# Side-chain swaps in a nanobody against RsfS

The starting design was a 114-residue nanobody (VHH) that could not be placed with confidence on its target, the bacterial ribosomal silencing factor RsfS. All structures and binding outcomes here come from computation, not measurement.

Target sequence: MNFRNLAKECAGLALTKKAKEILILDIRKLTSITDYFVICNGRSNIHVETIAESIVSKLKGKGIRPLHIEGEKQAQWLLIDYVGVIVHVFYEPTRKFYGLEKLWVEGKKVKFQEGKRKKPKRSSKL

Starting nanobody: QVQLVESGGGLVQAEGSLRLSCLVSGDIFSDAILGWYRQAPGKQREFVARIFSAGVTDYADSVRGRFTISKDNSKKTLYLQMGSLQPEDTAVYYCRLAYETEYWGQGTQVTVSS

A model of the two together, with the target as the first chain:
Amino acid sequence: MNFRNLAKECAGLALTKKAKEILILDIRKLTSITDYFVICNGRSNIHVETIAESIVSKLKGKGIRPLHIEGEKQAQWLLIDYVGVIVHVFYEPTRKFYGLEKLWVEGKKVKFQEGKRKKPKRSSKL
Amino acid sequence: QVQLVESGGGLVQAEGSLRLSCLVSGDIFSDAILGWYRQAPGKQREFVARIFSAGVTDYADSVRGRFTISKDNSKKTLYLQMGSLQPEDTAVYYCRLAYETEYWGQGTQVTVSS
Repeated sequence: MNFRNLAKECAGLALTKKAKEILILDIRKLTSITDYFVICNGRSNIHVETIAESIVSKLKGKGIRPLHIEGEKQAQWLLIDYVGVIVHVFYEPTRKFYGLEKLWVEGKKVKFQEGKRKKPKRSSKL
Repeated sequence: QVQLVESGGGLVQAEGSLRLSCLVSGDIFSDAILGWYRQAPGKQREFVARIFSAGVTDYADSVRGRFTISKDNSKKTLYLQMGSLQPEDTAVYYCRLAYETEYWGQGTQVTVSS
């Protein structure tokens, strides 16, 4: 499985649900815990759950299931473990409090959806 | 109109089992995040378990390994199988549905005697 592409896909799915401050970090040279972090935030506990739900639901449709999901009470921080990709969805103040990307400052940032600013023409709503 | 109705609560002895059900009206059941929360007297409501629309589950540490959340999309029913019950599990248990906003049931009492 190509975990770099999986990380980009997770970030794209987060973006479609209006997640903010989306960051992909390549941490392969820093730890053996995982290959990539995808970090983003939502503006409320429900929004955090919505972002996580979108990622999990869409990836399951492609036959990709997470190893597990962990979360704090009230969904202030949800972690989705895809083995080579760990997705962190934060309520924004919680992200600032933990400062996860600062702890991994030597992680290589991966480009995500550069230059794509066009409005969607239609929704895939079913 | 989305409505959630819990059932299956009651009095049980320690180490016993109960199965809670939550019947949901409306069309959004299959697409929603569903969950169980509980509130003991004098305490804040706390997370117990949730199930994402795709079936992935998440549990509070205090119930992991003892409780199992599941759902049946055709019956629009959420379940909580509670095993190895302890007096500390005594609470009102609430069903929750989240789909762009959240909905709550009225709660069902679970009482675990020693």

Numbering runs sequentially along each chain, without an antibody scheme. Every swap was in the binder, and each variant was built on and compared with the baseline, the best design up to that point.

## F52→W + A98→S

Predicted affinity increased, making this the baseline. A defined pose emerged, with W52 in CDR2 lying against target A52, E53, I69 and L78, and S98 in CDR3 hydrogen-bonding to target E49. The broad indole plausibly suited that largely nonpolar patch, though either swap could have been responsible.

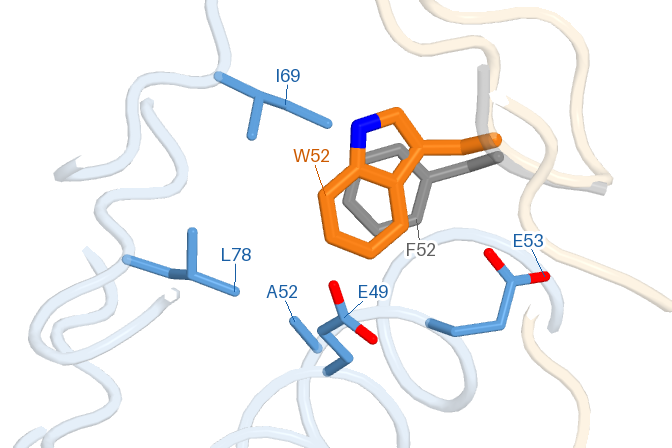
F52→W near target A52, E53, I69 and L78, with the old side chain gray, the new one orange and target residues blue. Dashes in these pictures mark polar contacts in a single prediction; the discussion ignores those that don't recur across predictions.

## W52→H + D58→F

This CDR2 pair gave a much poorer predicted binder, with no reliable pose. Histidine, smaller and more polar, may have replaced tryptophan's packing badly. Binder D58 had only grazed target I69, E70 and G71.

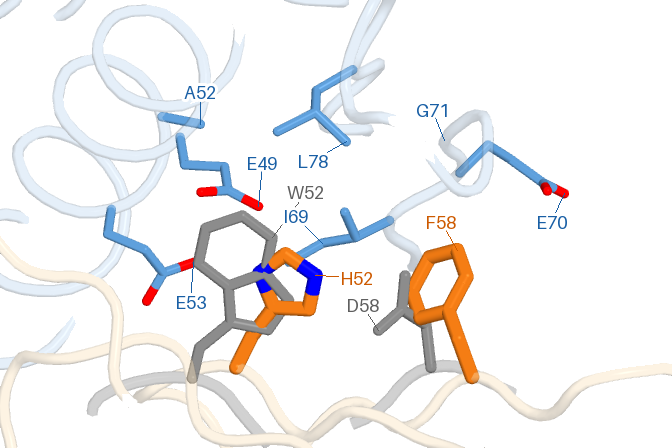
W52→H + D58→F with target A52, E53, I69, E70 and G71.

## W52→R + E100→F

Predicted affinity fell sharply, and the pose became uncertain. Binder E100 in CDR3 had merely brushed target I46 and T50, so the likelier cause was putting charged arginine where a hydrophobic ring had sat.

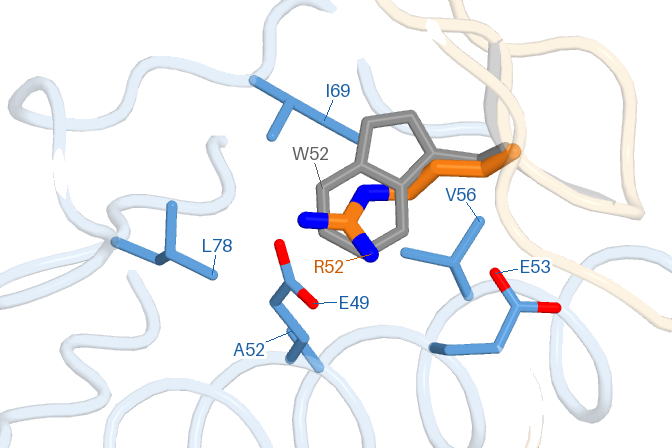
W52→R, laid onto the earlier pose, by target A52, E53, I69 and L78.

## A54→I

This CDR2 swap was computed to be favorable and was kept. Alanine had touched target K60 and made a backbone hydrogen bond with it. Isoleucine reached target V56, K60 and P66, with a backbone hydrogen bond to R65 instead. The wider nonpolar contact apparently outweighed losing binder S53's backbone hydrogen bond to target E53.

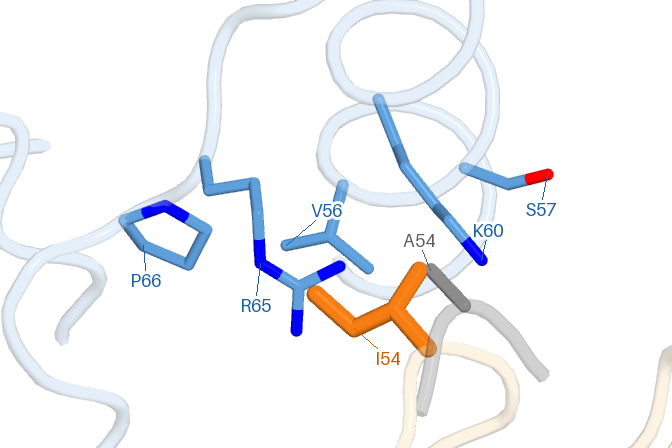
A54→I among target V56, K60, R65 and P66.

## D31→Y + S98→V + T101→Y

Predicted affinity rose, and all three were carried forward. Binder V98 gave up serine's hydrogen bond to target E49, Y31 in CDR1 skimmed target E53 as aspartate had, and Y101 in CDR3 made no lasting contact. Binder S53 regained its bond to target E53, but the edited residues' contacts did not explain the gain.

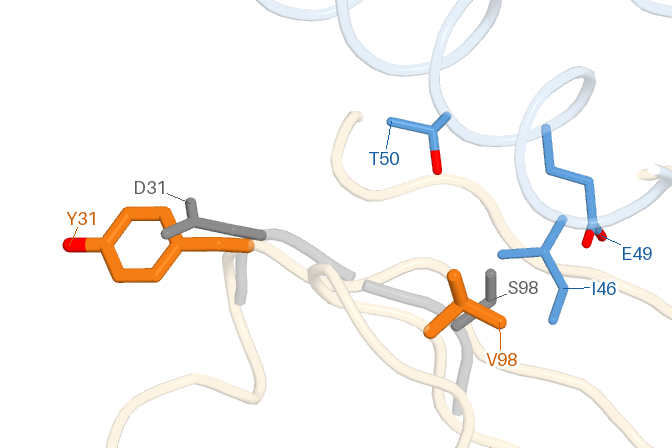
S98→V and D31→Y, with target I46, E49 and T50.

## W52→F + I54→A + V56→I

Together these CDR2 swaps were computed to be strongly unfavorable. Binder F52 lost tryptophan's contacts with target E49 and L78, and A54 retreated to target K60 alone. Binder I56 added target P66 to its I69 contact, evidently too little compensation in this setting.

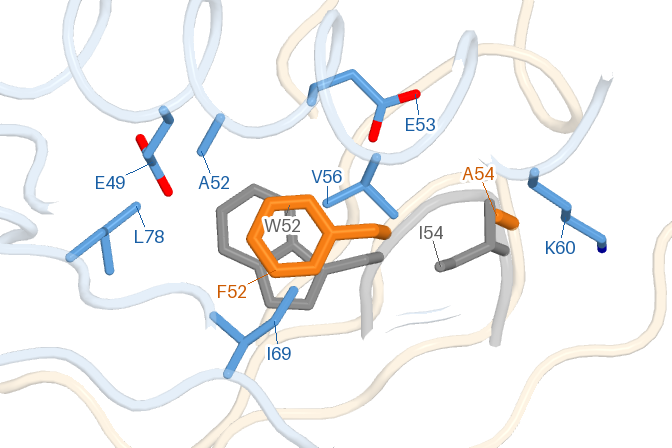
W52→F and I54→A near target A52, E53, V56, K60 and L78.

## I54→A + D58→H

Predicted affinity decreased greatly, and no dependable pose remained. The variant gave up both isoleucine's packing and the hydrogen bond that binder D58 now made to the backbone of target G71. Their effects could not be separated.

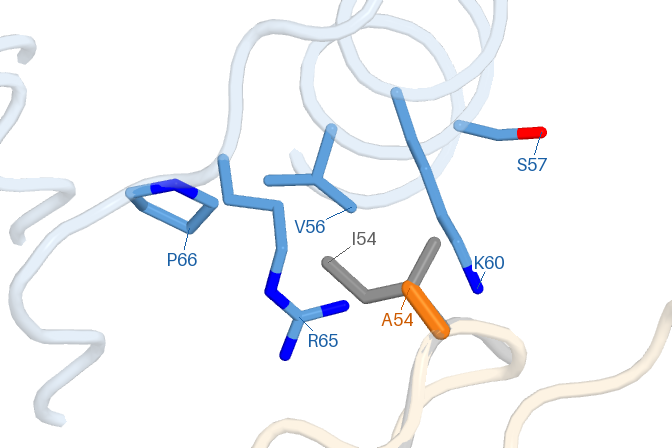
I54→A, laid onto the earlier pose, beside target V56, K60 and P66.

## W52→F + V56→I + D58→H

The result was a poorer predicted binder. Binder F52 and I56 each touched only target I69, while H58 hydrogen-bonded to that residue's backbone in place of G71's. New contacts with target K17 and K73 seemingly did not offset the reduced coverage at binder position 52.

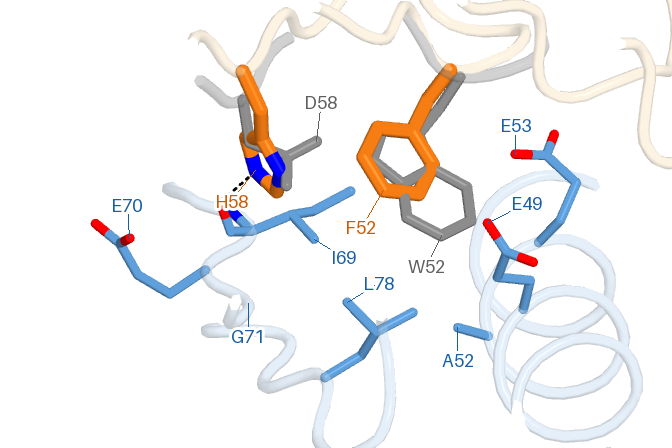
W52→F and D58→H with target E53, I69, E70 and G71.

## I33→L + R50→Y + D58→E

Predicted affinity fell steeply, leaving no trustworthy pose. Binder I33 in CDR1 had rested on target E49 and E53, and R50 in CDR2 had formed a salt bridge with target E49. Tyrosine cannot supply that positive charge, a plausible but unisolated cause.

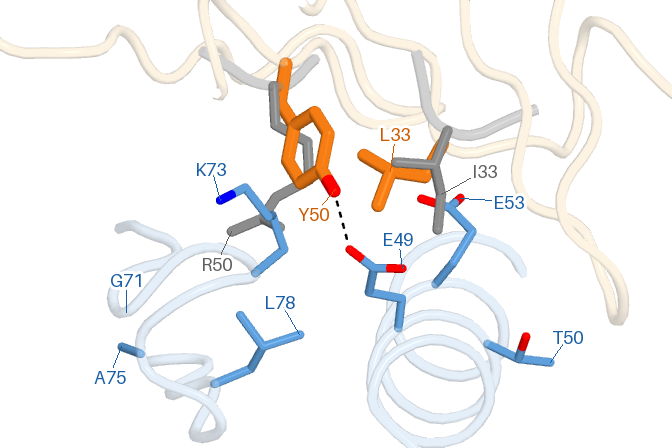
I33→L and R50→Y near target E49, T50 and E53.

## W52→F + Y101→T

These reversions gave a better predicted binder and a new baseline. Binder F52 sat against target E53, V56 and I69, and D58 gained packing against target E70. Neither residue at binder position 101 made steady contact. Phenylalanine had appeared in losing variants, so its value seemed to depend on its surroundings.

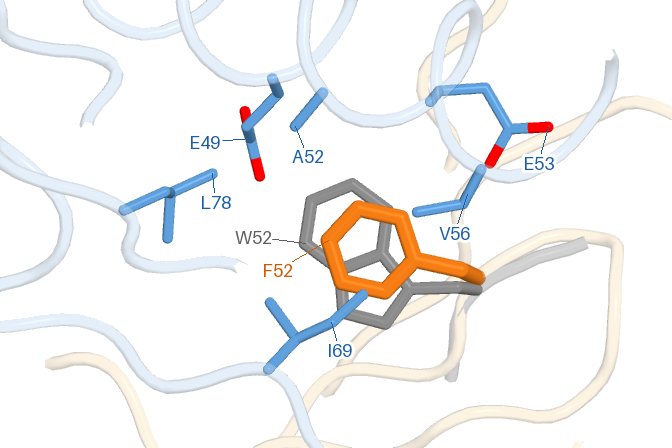
W52→F among target E53, V56, I69 and L78.

## I33→V

Predicted affinity was essentially unchanged, and the baseline stood. Valine, one carbon shorter, kept the contact with target E53 but lost E49, suggesting that this extra reach mattered little.

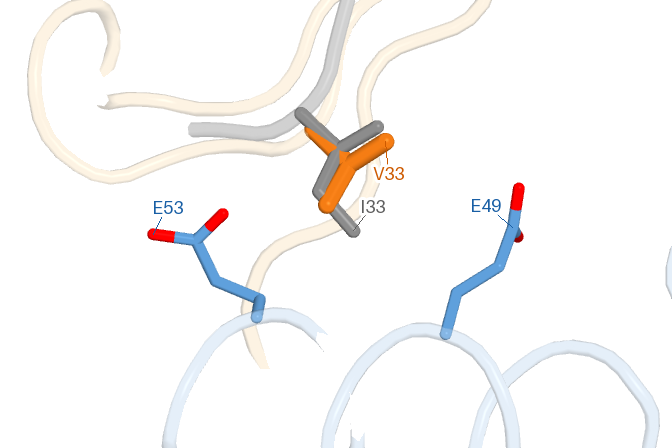
I33→V beside target E49 and E53.

## D58→H

On its own, this swap was computed to be unfavorable. Histidine kept the hydrogen bond to the backbone of target G71 but traded packing on I69 for G71. The binder also gained a salt bridge from R64 to target E70 and a contact from F47 to target K73, so the contacts offered no clear explanation.

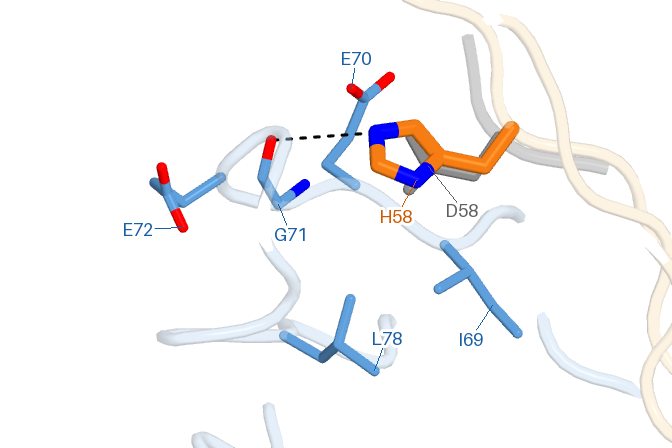
D58→H alongside target I69, E70 and G71.

## F52→G + G55→S + D58→E

This CDR2 variant was a far poorer predicted binder and could not be placed reliably. Glycine removed the ring covering target E53, V56 and I69, probably a major cost. Binder G55 had made no steady contact, while glutamate may have disturbed D58's bond to target G71.

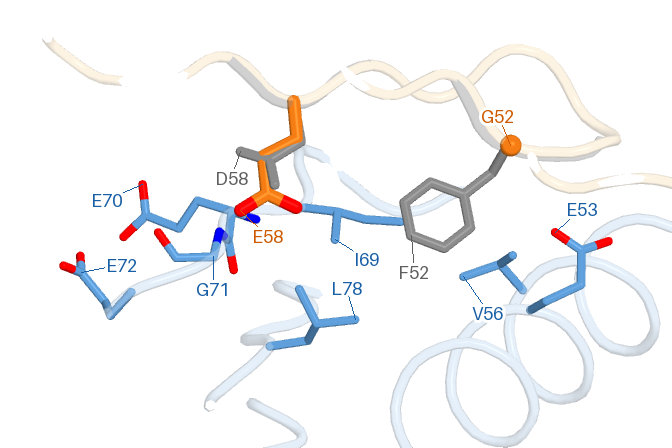
F52→G and D58→E, laid onto the earlier pose, with target E53, V56, I69 and G71.

## I54→A + V56→I + D58→H

Predicted affinity increased, and the trio entered the baseline. Binder A54 nestled against target S57 and K60, making backbone hydrogen bonds with both, and binder S53 also bonded to target S57. Binder I56 spread over target V56, K60, R65 and P66, much of the area I54 had served, while H58 lay on target I69.

Each swap had featured in a losing variant. Here the loop appeared to reseat as a unit, with the small residue fitting close and its larger neighbor taking over the packing.

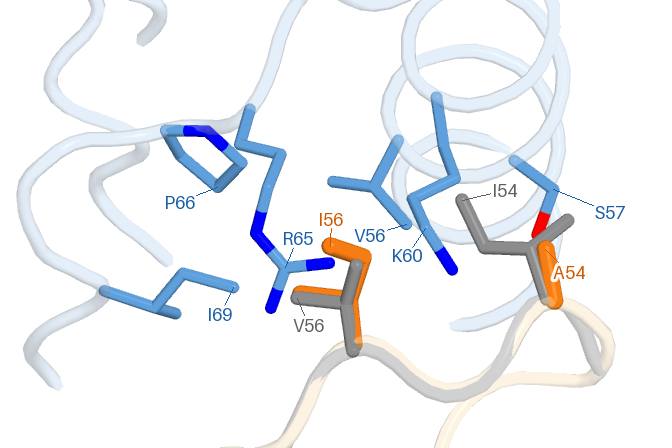
V56→I and I54→A, with the old binder laid onto the new pose, near target V56, S57, K60 and P66.

## H58→T + Y99→W

Predicted affinity dropped a long way. Binder T58 still touched target I69, and position 99 in CDR3 made no steady contact before or after. However, binder F52 lost target V56, S53 lost its bond to target S57, and A54 stopped packing there, suggesting an indirect disturbance of CDR2.

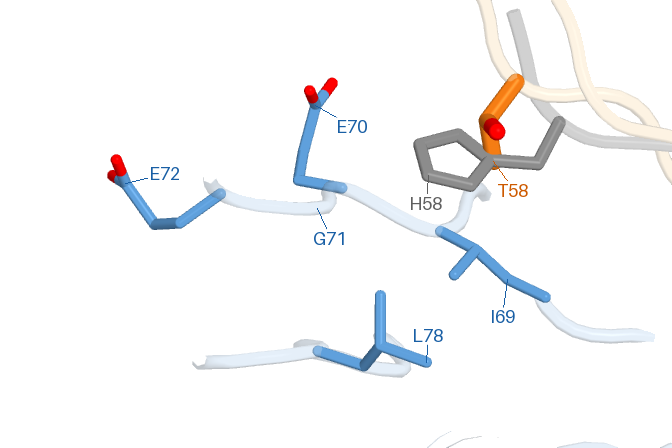
H58→T beside target I69, E70 and G71.

## Y31→A + G55→L + Y103→F

The combination was computed to be highly unfavorable, with no settled pose. Binder Y31 had only grazed target E53, and neither G55 nor CDR3's Y103 had made steady contact. Lost contacts therefore explained little, though CDR2 may have needed glycine's backbone freedom.

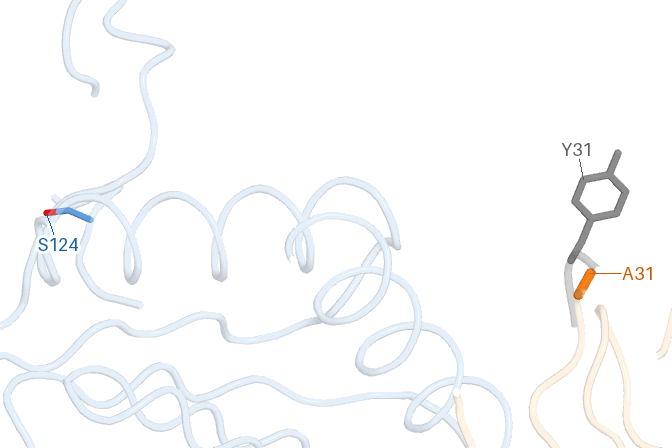
Y31→A with target S124.

## D27→Y + F52→R

A large decrease in predicted affinity followed, along with loss of a clear pose. Binder D27 in CDR1 had no stable contact, whereas F52 had covered target A52, E53 and V56. Arginine again seemed a poor substitute for a hydrophobic ring, despite the nearby glutamate.

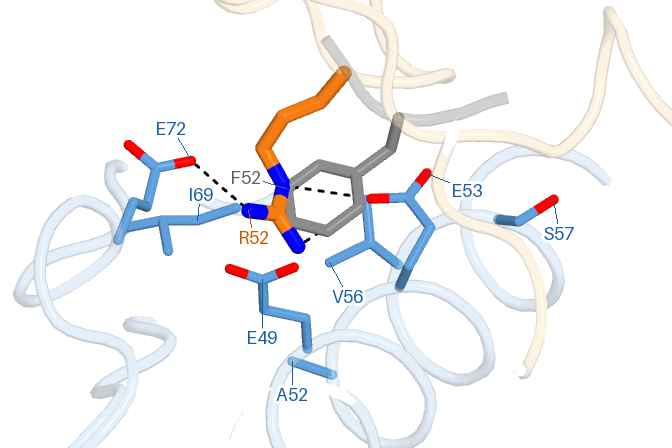
F52→R near target A52, E53 and V56.

## R50→K + E100→L + Y103→L

This was a much poorer predicted binder, without a convincing pose. Lysine retained the charge but may have lacked the geometry of arginine's salt bridge to target E49. Binder E100 and Y103 had little or no target contact, yet their swaps could also have contributed.

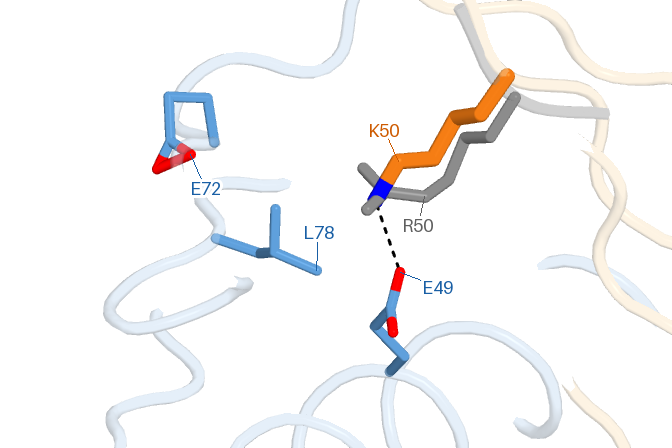
R50→K with target E49, E72 and L78.

## Y31→D + R96→P

Predicted affinity fell heavily, and the binder shifted. In CDR3, R96's salt bridge to target E49 gave way to proline packing on target I46. Binder D31 paired with target K17, but I33 lost target E49 and E53, and F52 lost target V56. The missing charge or proline's rigid backbone may have unseated the interface.

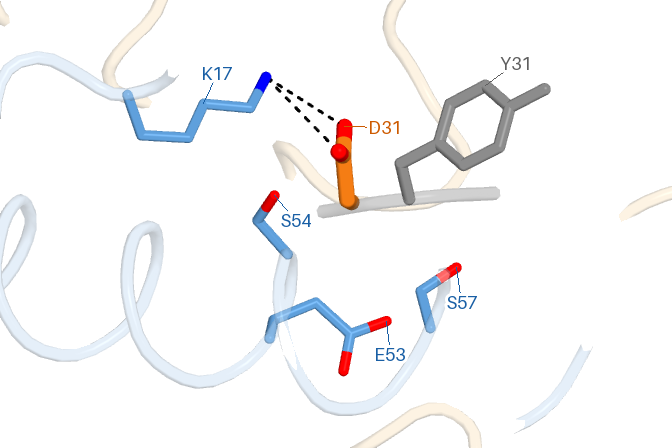
Y31→D, with the old binder laid onto the new pose, near target K17 and E53.

## The final design

The best design overall was the baseline established by I54→A + V56→I + D58→H.

Final nanobody: QVQLVESGGGLVQAEGSLRLSCLVSGDIFSYAILGWYRQAPGKQREFVARIFSAGITHYADSVRGRFTISKDNSKKTLYLQMGSLQPEDTAVYYCRLVYETEYWGQGTQVTVSS

It differed from the start by D31→Y + V56→I + D58→H + A98→V. Its predicted affinity was far higher, and its interface was modelled with confidence.

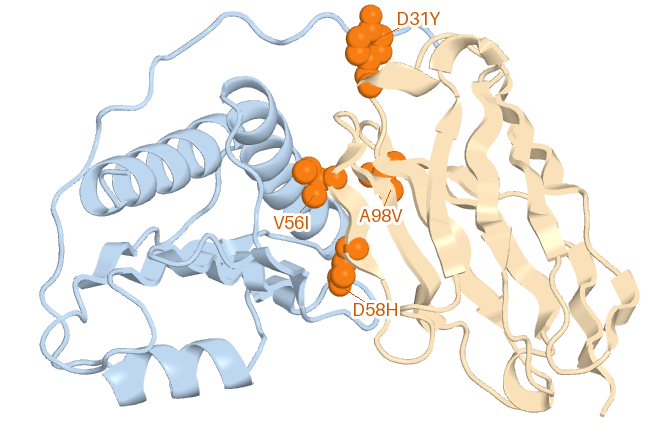
The final complex, with the target pale blue, the binder pale orange and side chains that differ from the start as orange spheres.

## What this target wants from a binder

The predictions favored a binder lying along the target's helical surface from I46 to K60, with CDR2 extending to loop residues R65 and P66 and strand residue I69. Target E49 was best served by arginines at binder positions 50 and 96. Isoleucine or valine at binder position 33 covered target E53, and binder E102 rested against target I46.

In CDR2, they favored a hydrophobic aromatic ring at position 52, phenylalanine or tryptophan according to context. They also favored S53 and a small A54 hydrogen-bonding with the target's helix, and an isoleucine covering target V56, K60 and P66, finally supplied from binder position 56. Histidine at binder position 58 was favored only alongside A54 and I56.

The predictions argued against histidine, arginine or glycine at binder position 52, and against replacing either arginine or G55, although all those swaps came with others. They also cautioned against judging CDR2 residues one at a time, since the same side chain fared differently as its neighbors changed.